Researcher: A phenylalanine juts from a loop of our target, a CHC2 zinc finger domain-containing protein from Bacteroidaceae, and a nanobody is modelled against it.

The target: MNIETAKQINLADYLHSLGYSPVKQQGINLWYKSPLREETEASFKVNTERNQWYDFGLGKGGGIIELAAHLYATDHVPYLLERIAEQTPHVHPVSFFYGTHALPISIC

The starting nanobody: EVQLVESGGGLVQAGGSLRLSCVASGIIASDDVLAWYRQPPGNERDWVATIQGKDTRYADSVKGRFTVSRDNAKNTLYLQMNSLEPEDTATYYCWDDENRIWGQGTLVTVSS

A model of the two together, with the target as the first chain:
């Protein structure tokens, strides 16, 4: 997976694959309880047009790679791309050969 | 381009109230996400409140005491601060999430 392919992954779908669901939608914005910290207010926002997030409590935002950097506590981009690909196999060229649509290199 | 100017800061006794204003020099869409942050002396900038349309969100430390609002006709964001405590002493900044710009800040000092 390269950076441009990763940036096409829908942030809300990625968050859903990690077990996070929005608590509210307002127009193009999805509001979540932050996956990056403990909070009682849903102050983490995904802009679905820009495919970008912003955590108001942290004062930080970005795209999927920046989100993964916070989740895995590293800025090592090749590592982050691998973690993203492992969690979102259905956003690669589709393969259904392993029950979970995981491996596009299947013999089909 | 949009610029943000805060005002209304000053010195106030504990238990008092202040209303901060943040005036935008350009057009801000009515559904833009706007926020207040504060930076206590010698500390990092902390989130205070966020508004989108009529929906508001608050940091736990200010919930019930502070109210964020906006006047779209005046391109102005407000923060009504009640029951002020010395811990509320900070420079207060407004933030426009769509344009990713900060205001210049307004100092609030709460004395005991």

With each chain numbered sequentially, not by an antibody scheme, what surrounds that ring?

Modeller: All structures and binding outcomes here are computed, not measured. The ring is the target's Phe56, and the nanobody meets it with Val33 and Ala35 of CDR1, framework Tyr37 and Trp47, Thr50 of CDR2 and Asp97 of CDR3. Nearby, the target offers Trp31, Lys24 and Lys45 on strands, and Glu41 and Arg50 in loops.

Researcher: Each mutant is compared with the working design, initially this nanobody. What about tryptophan in place of Thr50, with tyrosine in place of Arg57?

Modeller: In CDR2, Thr50 rests on the target's Phe56, while Arg57 lies against its Trp31 and hydrogen-bonds to its Gln26 and Ala42 backbone. The mutant is predicted to bind worse, with no reliable pose. Two large rings may crowd the interface, but neither can be singled out.

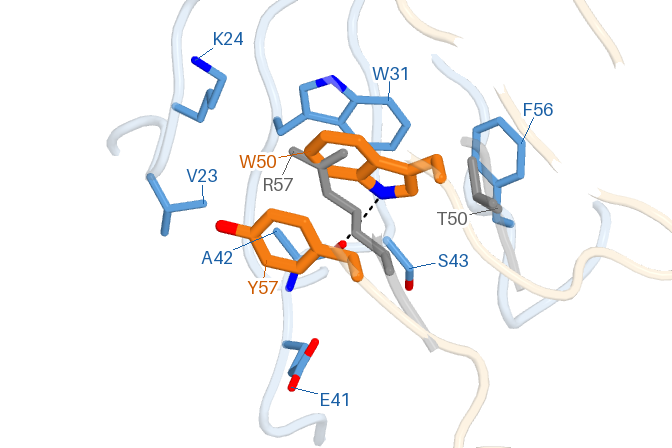
Tryptophan at 50 and tyrosine at 57 near the target's Trp31, Ala42 and Phe56, with old side chains gray, new ones orange and target residues blue. Dashes in these pictures mark polar contacts in a single prediction; only those that persist from model to model count as bonds in the text.

Researcher: And leucine in place of Val33, with threonine in place of Gln52?

Modeller: Val33 sits among the target's Trp31, Lys45 and Phe56, and Gln52, in CDR2, hydrogen-bonds to the target's Gln26 and Trp31. Predicted affinity is lower, and the placement is uncertain. Leucine may be too long, or threonine unable to make those bonds.

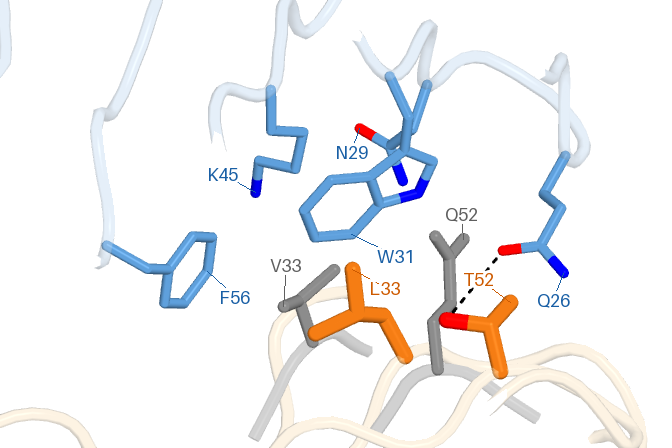
Leucine at 33 and threonine at 52, with the target's Gln26, Trp31 and Phe56.

Researcher: What does glutamate in place of Val33 do alone?

Modeller: It replaces a small hydrophobic group touching the target's two rings and Lys45. This mutant is predicted to bind worse and has no trustworthy pose. Burying a charge between rings probably costs more than the nearby lysine repays.

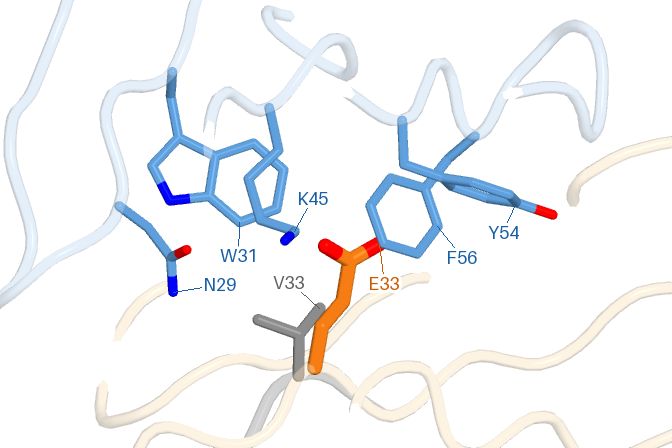
Glutamate at 33, laid onto the earlier pose beside the target's Trp31, Lys45 and Phe56.

Researcher: How about glycine in place of Asp97?

Modeller: Asp97 forms a salt bridge with the target's Lys45 and touches its Phe56. Without it, predicted affinity is lower and no convincing complex emerges. Losing the charge pair is a likely cause, though glycine may also loosen CDR3.

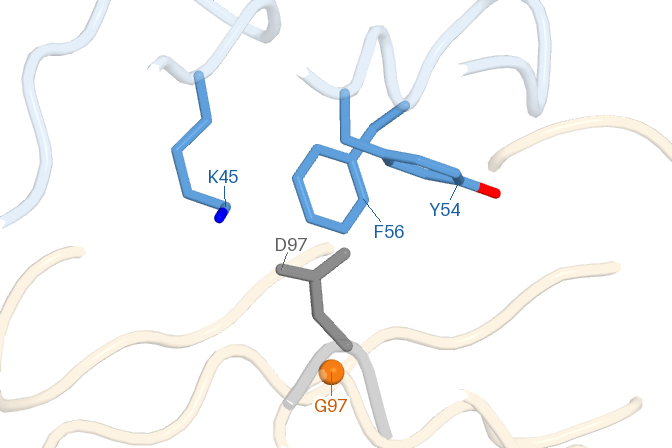
Glycine at 97, overlaid on the earlier pose with the target's Lys45, Tyr54 and Phe56.

Researcher: Suppose we put phenylalanine in place of both Ala35 and Thr50.

Modeller: Both small residues lie against the target's Phe56. The double mutant is predicted to bind worse, and its pose is unresolved. Aromatic rings can pack well together, but these may fill the space the target's ring needs.

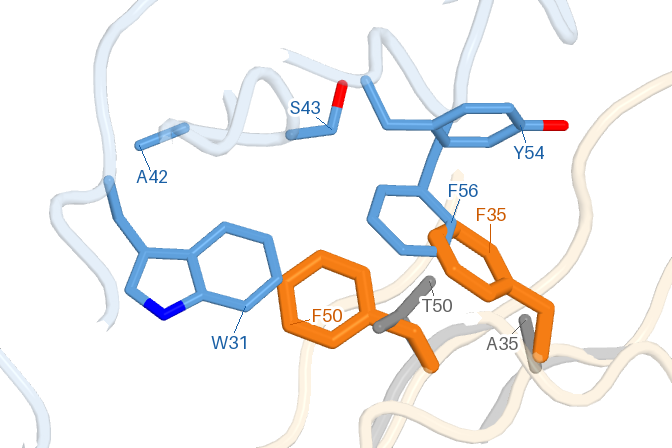
Phenylalanines at 35 and 50, set on the earlier pose near the target's Trp31, Tyr54 and Phe56.

Researcher: And asparagine in place of Val33?

Modeller: Valine's contacts with the target's Trp31, Lys45 and Phe56 are again at stake. Predicted affinity is lower, without a dependable pose. Asparagine is uncharged and similar in size, which suggests that polarity or shape matters here too.

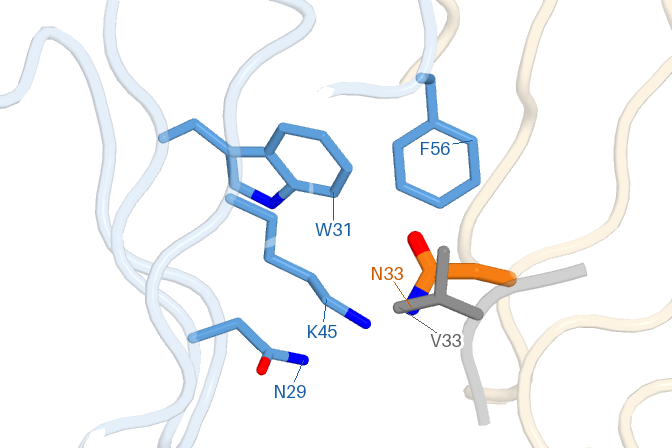
Asparagine at 33 among the target's Asn29, Trp31, Lys45 and Phe56.

Researcher: What happens with alanine in place of Thr50?

Modeller: That trims a side chain touching the target's Phe56. Predicted affinity is about the same. Alanine only grazes the ring, and the nanobody's Lys63 stops packing against the target's Glu41. Threonine's contact seems to contribute little, but the swap isn't kept.

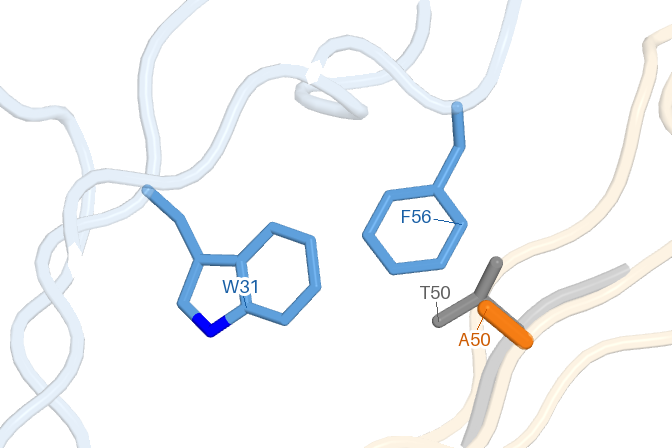
Alanine at 50 beside the target's Trp31 and Phe56.

Researcher: And methionine in place of Arg57?

Modeller: Arginine supplies hydrogen bonds to the target's Gln26 and Ala42, plus contact with its Trp31. The mutant is predicted to bind about as well. Methionine lies against the target's Trp31, Ala42 and Ser43, while the nanobody's Asp55 slips off the target's Gln26. Nonpolar packing may offset the lost bonds. The working design is unchanged.

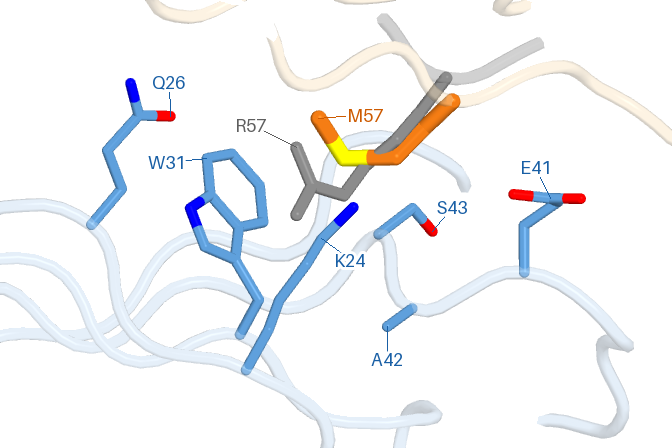
Methionine at 57 with the target's Gln26, Trp31, Ala42 and Ser43.

Researcher: What about isoleucine in place of Val33, with lysine in place of Arg100?

Modeller: Val33 nestles against the target's Trp31 and Phe56, and Arg100, in CDR3, sits near the like-charged Arg50 of the target. The pair is predicted to bind worse, with no settled pose. Even one extra carbon at 33 may be too much, although the lysine could be responsible.

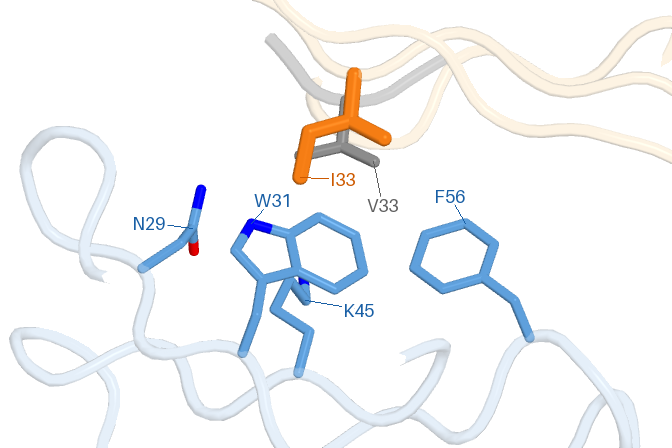
Isoleucine at 33 near the target's Trp31, Lys45 and Phe56.

Researcher: Take tyrosine in place of Asp55, with glutamate in place of Asp97.

Modeller: Asp55, in CDR2, pairs with the target's Lys24 and touches its Gln26. Asp97 pairs with the target's Lys45 beside Phe56. This mutant is predicted to bind better and becomes the working design. Tyr55 gives up the salt bridge to lie against the target's Lys24 and Trp31. Glu97 keeps its bridge and also reaches the target's Tyr54. The nanobody's Arg57 leaves Trp31 and pairs with the target's Glu41. Broader packing may explain the gain, but the swaps share the credit.

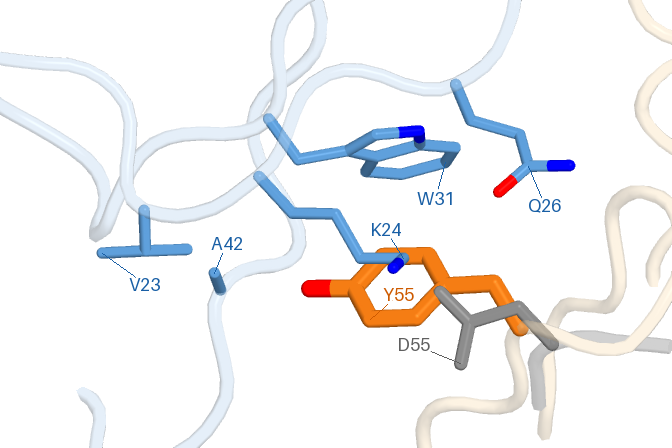
Tyrosine at 55 with the target's Lys24, Gln26 and Trp31.

Researcher: On that design, what about aspartate in place of Gln52?

Modeller: Gln52 now hydrogen-bonds to the target's Asn29, Trp31 and Gln26 backbone. Predicted affinity is higher, so aspartate is carried forward. It keeps the bonds to Asn29 and Trp31 and packs against Gln26 and Trp31. The nanobody's Tyr55 gains contact with Gln26, and its Trp95 with the target's Tyr54, though its Tyr37 stops packing on Phe56. A short carboxylate probably suits the hydrogen-bond donors of Asn29 and Trp31.

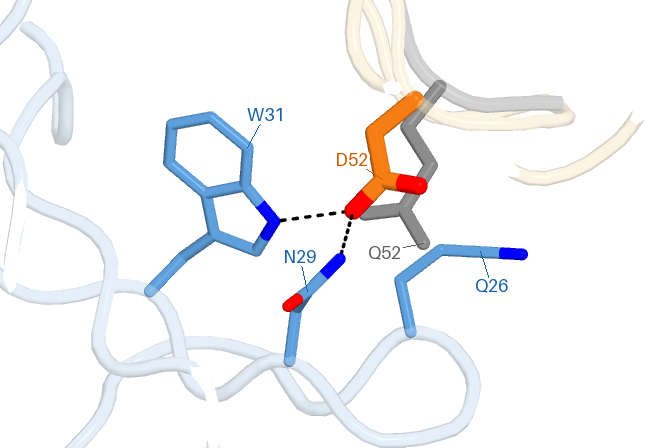
Aspartate at 52 beside the target's Gln26, Asn29 and Trp31.

Researcher: And tyrosine in place of Glu97?

Modeller: Glu97 bridges to the target's Lys45 and touches its Tyr54 and Phe56. The mutant is predicted to bind far worse. Tyrosine touches all three but cannot form the salt bridge, so packing apparently doesn't substitute for charge here.

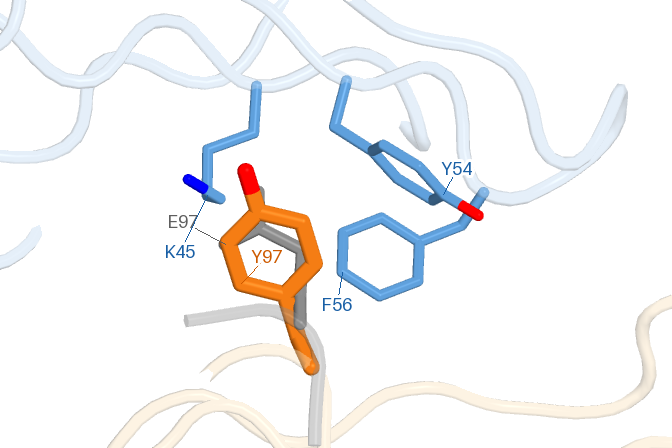
Tyrosine at 97 with the target's Lys45, Tyr54 and Phe56.

Researcher: How does serine in place of Asp52 fare, with lysine in place of Arg100?

Modeller: Asp52 bonds to the target's Asn29 and Trp31, whereas Arg100 just brushes the target's Gln52. Predicted affinity is much lower, and the pose is unreliable. Serine may be too short to hold both bonds, though the lysine's effect can't be separated.

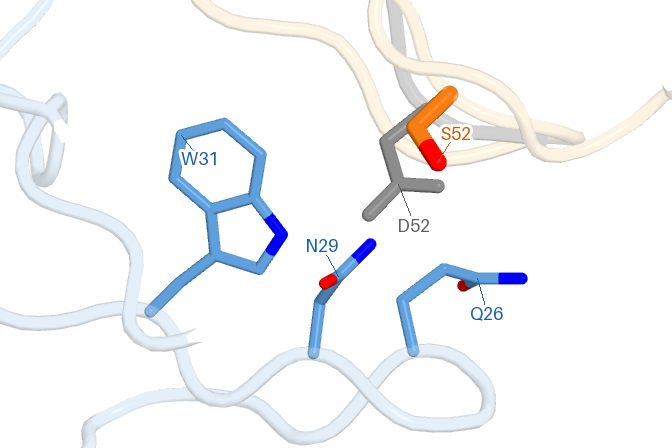
Serine at 52, placed on the earlier pose by the target's Gln26, Asn29 and Trp31.

Researcher: And leucine in place of Asp52, with threonine in place of Tyr58?

Modeller: Asp52 has those same hydrogen bonds, and Tyr58, in CDR2, hardly reaches the target's Glu41. This pair is predicted to bind much worse, with no credible pose. Leucine's side chain cannot hydrogen-bond, making it the likelier cause, but it isn't tested alone.

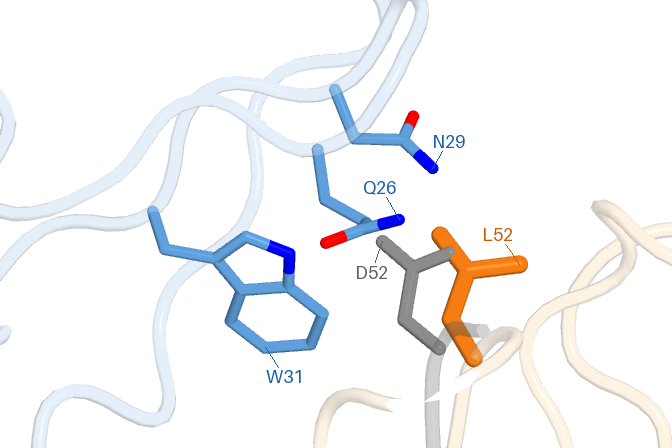
Leucine at 52, superimposed on the earlier pose with the target's Gln26, Asn29 and Trp31.

Researcher: What about arginine in place of Tyr58?

Modeller: The tyrosine makes only glancing contact with the target's Glu41. Predicted affinity is essentially unchanged. Arginine scarcely touches Glu41 either, so its charge seems to go unused, and the working design keeps tyrosine.

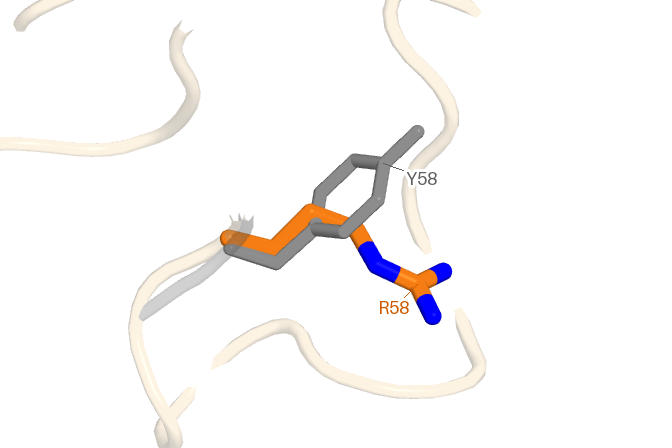
Arginine at 58, with no target residue close enough to be drawn.

Researcher: And aspartate in place of Glu98?

Modeller: Glu98, in CDR3, forms a salt bridge with the target's Arg50. The mutant is predicted to bind far worse. Aspartate makes only a backbone hydrogen bond to Arg50, and the nanobody's Asp52 loses its bond to the target's Asn29. New contacts from the nanobody's Tyr37 and Glu97 evidently don't compensate. The shorter acid probably cannot reach the arginine's charge.

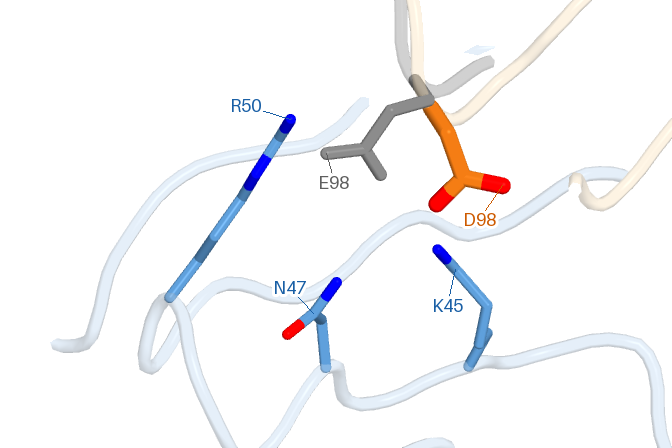
Aspartate at 98 near the target's Lys45, Asn47 and Arg50.

Researcher: What about methionine in place of Arg57 together with arginine in place of Tyr58?

Modeller: Arg57 currently touches the target's Ala42 and pairs with its Glu41, which Tyr58 only skims. Predicted affinity is far higher, and this becomes the working design. Met57 packs against the target's Trp31, Ala42 and Ser43, while Arg58 takes over Glu41 with a salt bridge and a backbone hydrogen bond. The nanobody's framework Asp60 and Lys63 gain bonds to the target's Thr40, though Thr50 loses touch with Trp31.

Each swap was neutral alone, methionine on the starting design. Together they seem to divide the work: removing one arginine may free Glu41 for the other, while methionine covers the nonpolar patch.

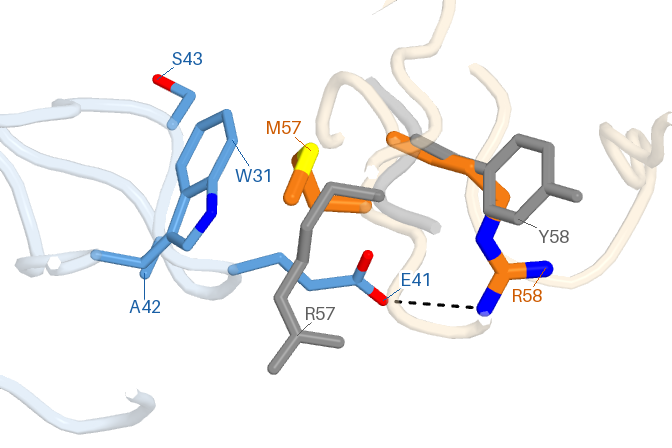
Methionine at 57 and arginine at 58, with the target's Trp31, Glu41, Ala42 and Ser43.

Researcher: And valine in place of Tyr55, with lysine in place of Glu97?

Modeller: Tyr55 lies on the target's Lys24 and Trp31, and Glu97 pairs with its Lys45. The mutant is predicted to bind far worse, and no clear pose is found. Lysine would face a like charge and valine would cover less surface, so either could contribute.

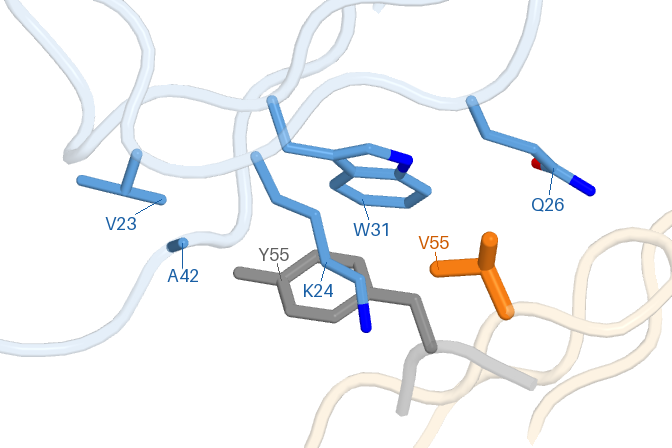
Valine at 55 near the target's Lys24, Gln26 and Trp31.

Researcher: Which design comes out best overall?

Modeller: The one carrying Asp52, Tyr55, Met57, Arg58 and Glu97. It is predicted to bind far better than the start, with a confidently modelled interface.

Its sequence: EVQLVESGGGLVQAGGSLRLSCVASGIIASDDVLAWYRQPPGNERDWVATIDGKYTMRADSVKGRFTVSRDNAKNTLYLQMNSLEPEDTATYYCWDEENRIWGQGTLVTVSS

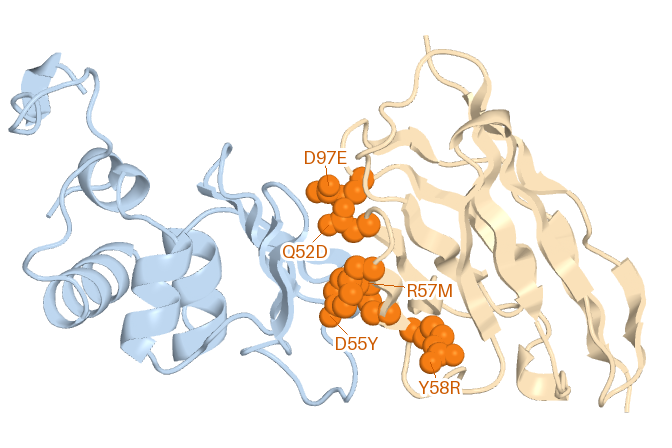
The final complex, with the target pale blue, the nanobody pale orange and side chains that differ from the start as orange spheres.

Researcher: So what does this target want from a binder?

Modeller: The predictions favor a snug seat for the target's Phe56, made of small side chains at nanobody positions 33, 35 and 50, with Trp47 alongside and Tyr37 bonding to its backbone. Valine is the choice at 33, and 50 tolerates alanine. Around the target's Trp31, they favor aspartate at 52 for hydrogen bonds, with tyrosine at 55 and methionine at 57 for packing.

Charges need to reach their partners: an acid at 97 for the target's Lys45, and arginine at 58, combined with Met57, for its Glu41. Glutamate is favored over aspartate at 98, although its bridge to the target's Arg50 isn't among the final design's modelled contacts.

The predictions argue against polar residues at 33 and against removing the acid at 97. Less certainly, since those swaps came in pairs, they also disfavor extra bulk at 33, 35 or 50 and giving up the hydrogen bonds at 52.